The target was the sporulation and cell division protein SsgA from Streptomyces.

Target sequence: MREPDSCTQVAYRMLVRLVVAEGVDRPVLLDLSYDSADPYAVSLTFHMCTDTTVRWVVGRELLLDGLEKLTGVGDVQVWPCRDPAADKVHIALCPCPKQEAVVVTAPAQTLGAFLRRTLAVVPTGSEDRHLDMDGAVHQLLSGPGESLR

Starting nanobody, numbered sequentially along the chain: QVQLVESGGGLVQAGGSLTLSCVASGRTGKIKIMGWFRQAPGKEREFVAAINSKDGSTNYADSVKGRFTISRDDAKNTVYLQMNSLKPEETAVYYCAAATIPAFLSREEFYHYWGQGTQVTVSS

Co-folded model of the target and the binder:
């Protein structure tokens, strides 16, 4: 093979609800991106205005597990809405202990679809094959992991 | 893996006082916020009060400010809601709730654990 991508990207854009404080809630655009060269991580980029963005890097497994149950400790927590018919998942982002948390409410099926696409590129349990040997240097070179030679 | 049990509900005259208790058990070390919600017959559940377990800060719904007080006893993993000057419209089932988010929130969708509720009835 081959034409197989050793560095395949998955990208999706969706509208989400950003809850920033008591009674404050607004729609924002969220870019989700995944690169097989960084197979454990998903980038969440929030577009607050035309030239202002906020980026978080979150574990793929945390997002996968968070679609099913309350998951995470520390500055990122993910959990599904109690009503499964509501098609909602909540992501809490806590950048500083003295600030109120920011909560994003996203469509659960759409986030799930994005994650399933990432699993088609790098299945669960295969992530290390994309970080083989010299780690960060290998990722920068974008070489296949344990490709057969 | 967290259980919340409310107590202290009952019948009280308008203008009277009542104290609700909520005991948390299980993996309570992850709880950052404890709060109270209430649901009157035929109405949606609404926020009453919450307390941040880290710094002790509180938030109250406007309708109860000055009359209700939320407090916490960390040794007992218990949160109290002292309700003074009760009005008949405060008749409701009162629910204890807990969140693992390290910030103060009044929205019920951010609370991960819920008790079964305790009835408060305020007679005229």
């Amino acid at each position: 093979m081959r034409e197989p991508d050793s560095c395949t990207q998955v990208a999706y854009r969706m509208l989400v609800r950003l809850v920033v404080a008591e009674g404050v809630d607004r729609p924002v655009l969220l870019d989700l991106s995944y690169d097989s060269a960084d197979p454990y991580a998903v980038s969440l980029t929030f577009h607050m205005c035309t030239d202002t963005t906020v980026r978080w890097v979150v574990g793929r497994e945390l997002l996968l597990d968070g679609l099913e149950k309350l998951t995470g400790v520390g500055d990122v927590q993910v959990w599904p809405c109690r009503d499964p018919a509501a098609d909602k998942v909540h992501i809490a982002l806590c950048p500083c202990p003295k600030q109120e948390a920011v909560v994003v409410t996203a469509p659960a099926q759409t986030l799930g679809a994005f994650l399933r696409r990432t699993l088609a590129v790098v299945p669960t349990g295969s992530e290390d094959r994309h970080l083989d040997m010299d780690g960060a240097v290998h990722q920068l070179l974008s070489g296949p992991g344990e490709s057969l030679r | 893996q967290v259980q919340l049990v409310e107590s202290g509900g009952g019948l009280v005259q308008a203008g009277g006082s009542l104290t609700l208790s909520c005991v948390a058990s299980g993996r309570t070390g992850k709880i950052k916020i404890m709060g109270w919600f209430r649901q009157a017959p035929g109405k949606e559940r609404e926020f009453v009060a919450a307390i941040n377990s880290k710094d002790g800060s509180t938030n109250y719904a406007d309708s109860v400010k000055g009359r209700f007080t939320i407090s916490r006893d960390d040794a007992k993993n218990t949160v109290y809601l002292q309700m003074n000057s009760l009005k008949p419209e405060e008749t409701a089932v009162y629910y204890c709730a807990a969140a693992t988010i390290p910030a103060f929130l009044s929205r019920e969708e951010f609370y991960h654990y819920w008790g079964q509720g305790t009835q408060v009835t305020v007679s005229s």

All structures and binding changes described here were computed, and none was checked by experiment.

The first design made the mutation Arg107→Leu in the nanobody's CDR3, where the arginine lay against the target's Val19 and formed a salt bridge with Asp25. This was expected to reduce affinity, so the starting nanobody remained the parent sequence. The complex could not be modelled reliably, but losing the charge that paired with Asp25 was a plausible cause.

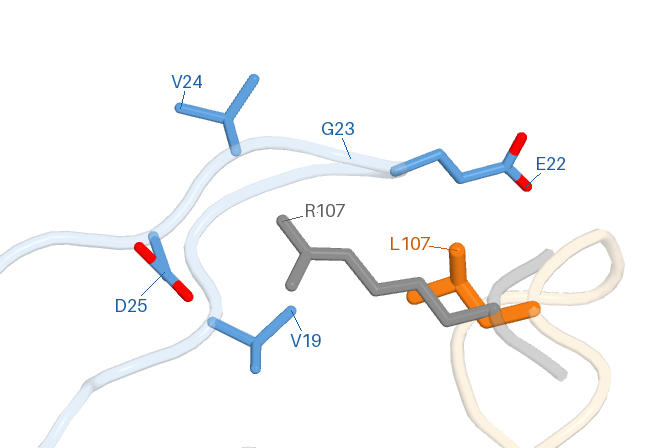
Arg107→Leu near the target's Val19 and Asp25, with the old side chain gray, the new one orange and target residues blue. Throughout, dashed lines are the polar contacts of just the one model drawn; the description keeps to bonds found in a majority of the models.

His112→Leu replaced a CDR3 ring that rested against the target's Leu70 and Trp79. Affinity was expected to fall. No dependable structure emerged, though a branched leucine may fit beside tryptophan less well than a flat ring.

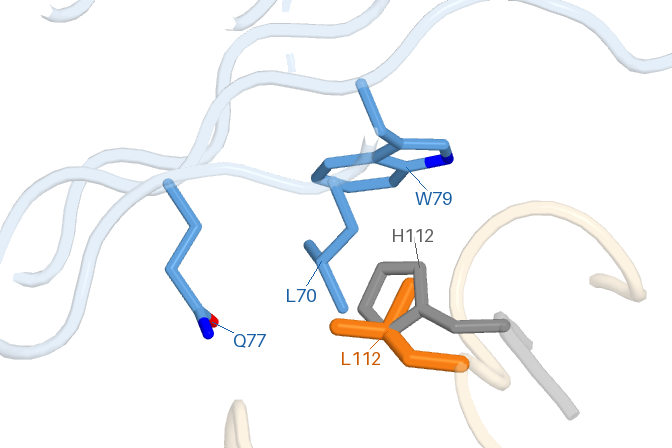
His112→Leu with the target's Leu70, Gln77 and Trp79.

Ile101→Ser + Pro102→Tyr changed neighbors in CDR3. The isoleucine touched the target's Trp79 and Ala92, while the proline only grazed Cys94 and Gln99. The pair was expected to reduce affinity. Its binding geometry was uncertain, and either the lost hydrophobic contact or the bulky tyrosine could have been responsible.

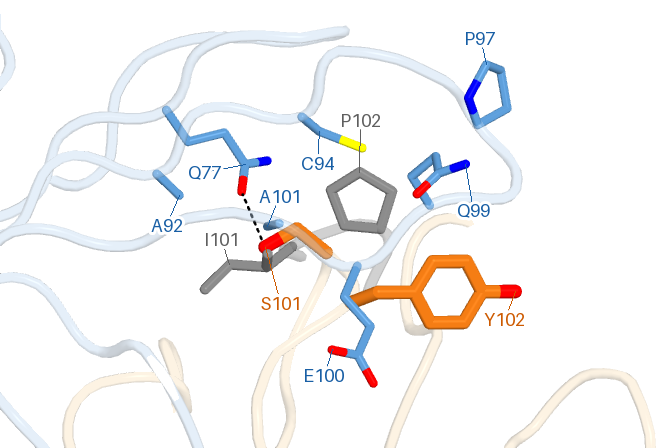
Ile101→Ser + Pro102→Tyr near the target's Ala92, Cys94 and Gln99.

Thr100→Arg + Ser106→Asn + Arg107→Lys altered CDR3's hydrogen-bonding partners for the target's Gln77 and Glu22, along with its salt bridge to Asp25. Lower affinity was expected here too. Without a trustworthy model, the loss could not be assigned to any one mutation.

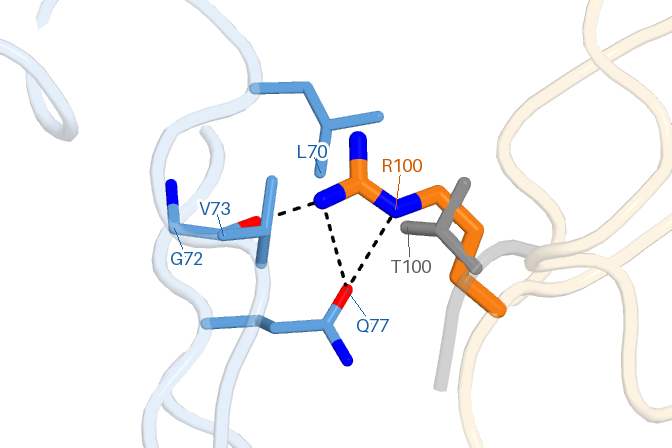
Thr100→Arg beside the target's Leu70 and Gln77.

Pro102→Val revisited the proline that skimmed the target's Cys94 and Gln99. It was expected to enhance affinity, and the design became the parent sequence. Valine nestled against the target's Glu100 and made a backbone-to-backbone hydrogen bond with its Ala101. Proline has no backbone NH and restricts the chain's shape, so replacing it probably let the two loops pair up.

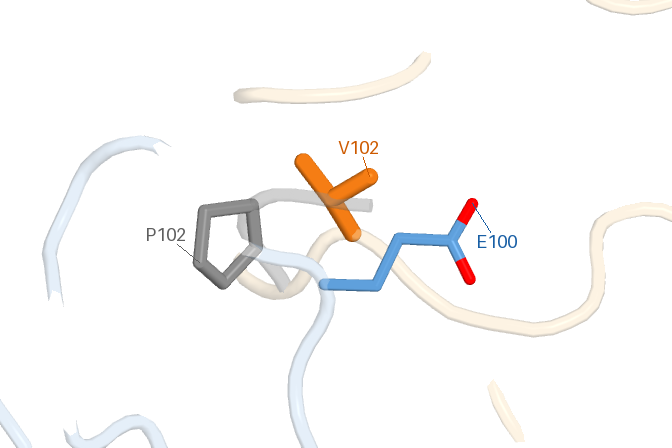
Pro102→Val beside the target's Glu100, with the old binder laid onto the new pose.

Phe110→Trp enlarged a CDR3 side chain seated against the target's Val19 and Val103. This was expected to reduce affinity sharply. The design could not be placed on the target with any certainty, but the larger ring may have crowded the site.

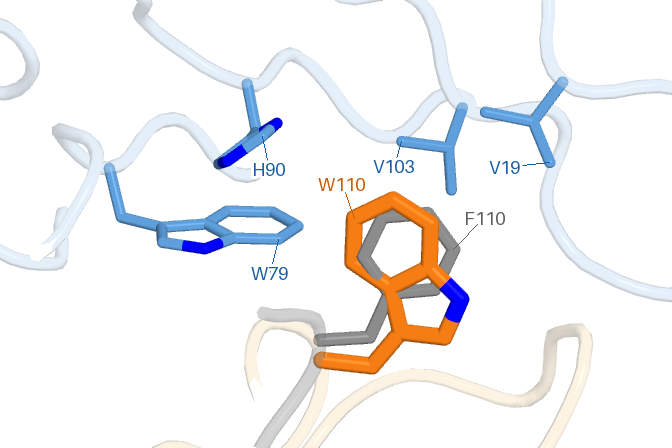
Phe110→Trp among the target's Val19, Trp79, His90 and Val103.

Phe104→Leu + Arg107→His + Glu109→Gln came next. The phenylalanine covered the target's Val19 through Glu22, the arginine paired with Asp25, and the glutamate touched His90 while its backbone bonded to Trp79. A large drop in affinity was expected. No reliable structure was available, though a smaller hydrophobic surface and a lost salt bridge could both have contributed.

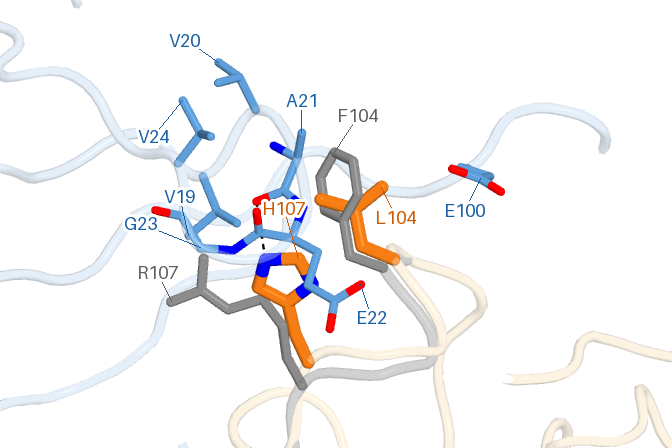
Phe104→Leu + Arg107→His along the target's Val19 to Val24.

In Ala103→Met + Tyr113→Leu, the CDR3 alanine had only brushed the target's Ala101 and Val103, and the tyrosine had leaned on Leu70. The combination was expected to reduce affinity greatly. Its model was too uncertain to show whether added bulk or the missing ring mattered more.

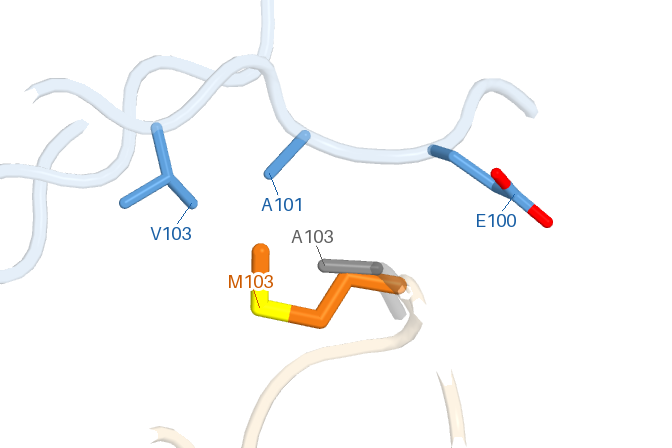
Ala103→Met near the target's Glu100, Ala101 and Val103.

Arg107→Leu + His112→Trp replaced both the partner of the target's Asp25 and the ring beside its Leu70 and Trp79. Affinity was expected to fall steeply, and again no credible complex emerged. Leu107 had already been unfavorable in the starting sequence, so tryptophan's own effect remained unclear.

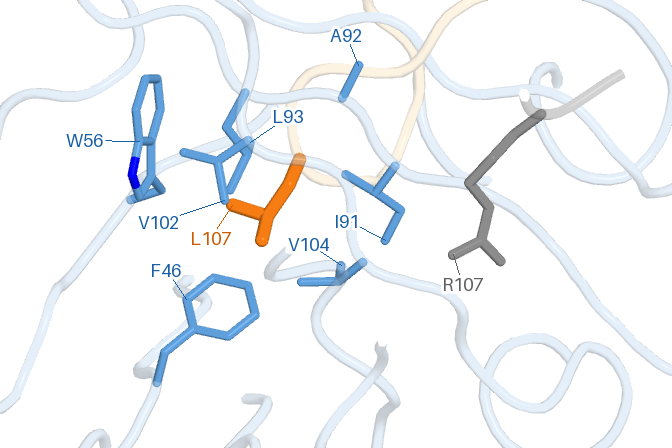
Arg107→Leu, with the variant laid onto the earlier design's pose and target residues including Phe46, Trp56 and Leu93 drawn.

Leu105→Ala trimmed a CDR3 residue whose backbone hydrogen-bonded to the target's Glu22. Affinity was expected to stay about the same, and the parent sequence was kept. Alanine made only faint contact with Glu22, and the leucine side chain apparently contributed little.

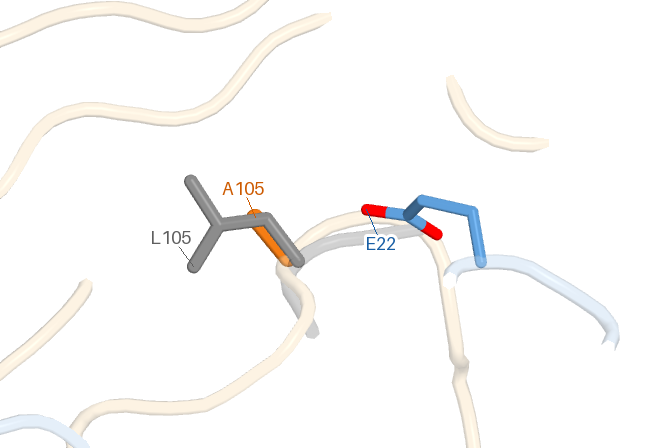
Leu105→Ala beside the target's Glu22.

Leu105→Ala + Ser106→Gly also removed the adjacent serine, which bonded to the target's Glu22 through both backbone and side chain. This design was expected to enhance affinity and became the parent sequence. Both new residues held Glu22 through backbone hydrogen bonds. Since Ala105 alone had been neutral, glycine probably made the difference, perhaps by letting the loop curve more comfortably around the carboxylate.

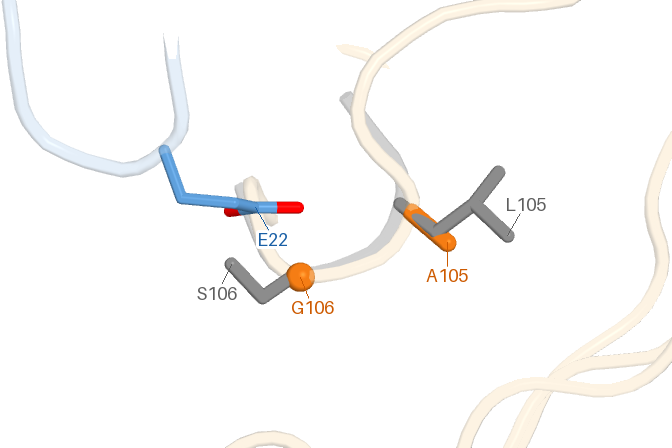
Leu105→Ala + Ser106→Gly around the target's Glu22.

Lys54→Thr + Ala99→Ser + Thr100→Lys changed a CDR2 lysine and a CDR3 alanine that had no lasting target contact, plus the threonine bonded to the target's Gln77. Enhanced affinity was expected, and all three were carried forward. The binder's Lys100 now lay against the target's Leu70, and its Ile101 gained contact with Gln77, while Thr54 and Ser99 stayed clear. Lysine's long hydrocarbon stem may have suited the leucine, although it was not tested alone.

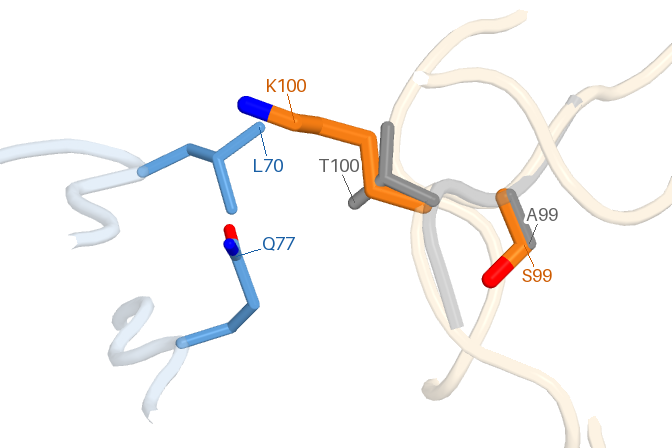
Ala99→Ser + Thr100→Lys near the target's Leu70 and Gln77.

Lys100→Thr + Ala103→Pro reverted the lysine touching the target's Leu70 and replaced an alanine at the fringe of its Glu100 and Val103. The design was expected to reduce affinity substantially. Threonine regained its bonds to Gln77 and the binder's Phe104 met the target's Glu100, but Gly106 lost its bond to Glu22. Proline, itself hardly in contact, may have distorted the loop, and giving up Leu70 may have added to the cost.

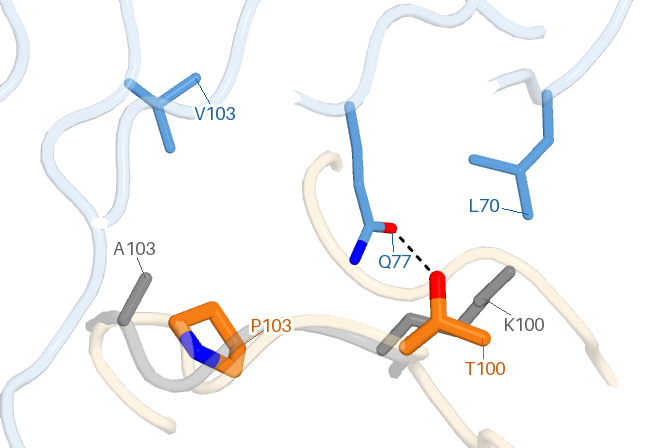
Lys100→Thr + Ala103→Pro with the target's Leu70, Gln77 and Val103.

Phe110→Ile + Tyr111→Phe changed the ring against the target's Val19 and Val103 and a tyrosine lightly touching Arg82. Reduced affinity was expected. Both replacements made only glancing contacts. The binder's Arg107 gained a bond to the backbone of the target's Val20, but Lys100 left Leu70, Ile101 left Gln77 and Trp79, and Glu109 approached the like-charged Asp25. These shifts suggested a less favorably seated loop.

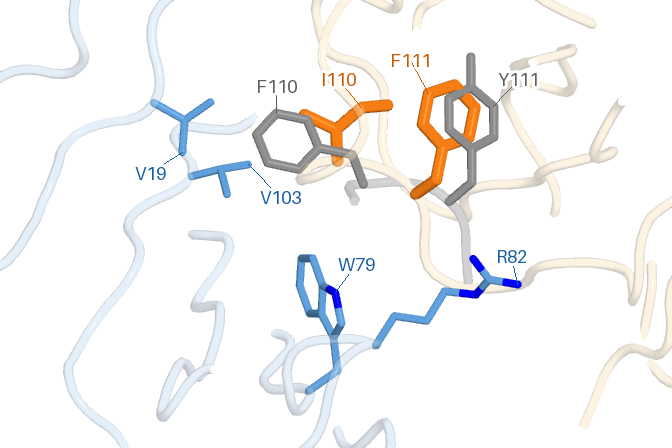
Phe110→Ile + Tyr111→Phe among the target's Val19, Trp79, Arg82 and Val103.

Lys30→Ile + Phe110→Leu combined a CDR1 position lacking steady target contact with another replacement of that phenylalanine. The pair was expected to enhance affinity, giving a new parent sequence. Ile30 stayed off the target, and Leu110 just reached its Trp79 and Val103. The binder's Ile101 lost Trp79, but Lys100 now touched and hydrogen-bonded to Gln77, and Val102 met Gln99. Leucine may have let the loop settle differently, though neither mutation was isolated.

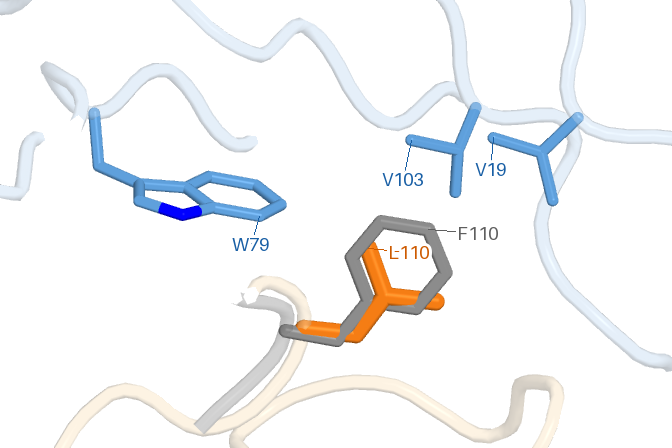
Phe110→Leu with the target's Val19, Trp79 and Val103.

Lys32→Arg swapped a CDR1 residue at the edge of the target's Pro97. No appreciable change in affinity was expected, and the mutation was not kept. Arginine kept the same charge and the same marginal contact.

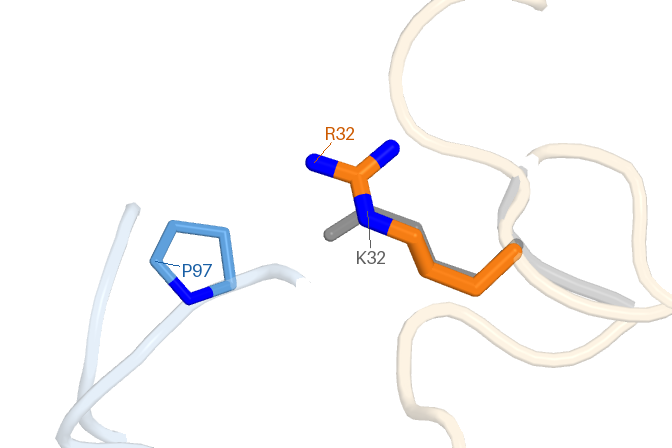
Lys32→Arg near the target's Pro97.

The best design therefore carried Lys30→Ile + Lys54→Thr + Ala99→Ser + Thr100→Lys + Pro102→Val + Leu105→Ala + Ser106→Gly + Phe110→Leu. It was expected to enhance affinity greatly over the starting nanobody, although its modelled interface was only moderately certain.

Final sequence: QVQLVESGGGLVQAGGSLTLSCVASGRTGIIKIMGWFRQAPGKEREFVAAINSTDGSTNYADSVKGRFTISRDDAKNTVYLQMNSLKPEETAVYYCAASKIVAFAGREELYHYWGQGTQVTVSS

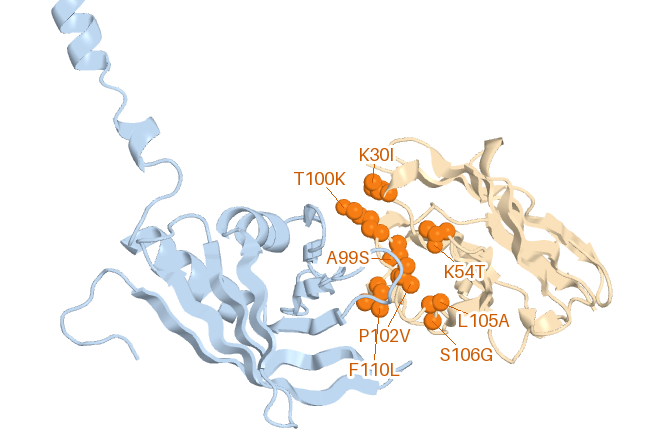
The whole final complex, with the target pale blue, the binder pale orange and side chains that differ from the start as orange spheres.

For SsgA, the predictions favored a binder working almost entirely through CDR3. Arg107 paired with the target's Asp25 and bonded to the backbone of Ala21 and Val24, Phe104 covered Val19 through Glu22, and small residues at binder positions 105 and 106 offered their backbone to Glu22. Valine at binder position 102 allowed backbone pairing with the target's Ala101, with hydrophobic Ile101 alongside on Ala92. The best design also spanned the target's Leu70 and Gln77 with Lys100, bonded to Trp79 through the backbone of Glu109, and kept the rings of His112 and Tyr113 against Leu70.

The predictions argued against replacing the binder's Arg107, putting leucine at 112, proline at 102 or tryptophan at 110. Methionine or proline at 103 and isoleucine at 110 also appeared in less favorable designs, but only alongside other mutations, so those cautions were less certain.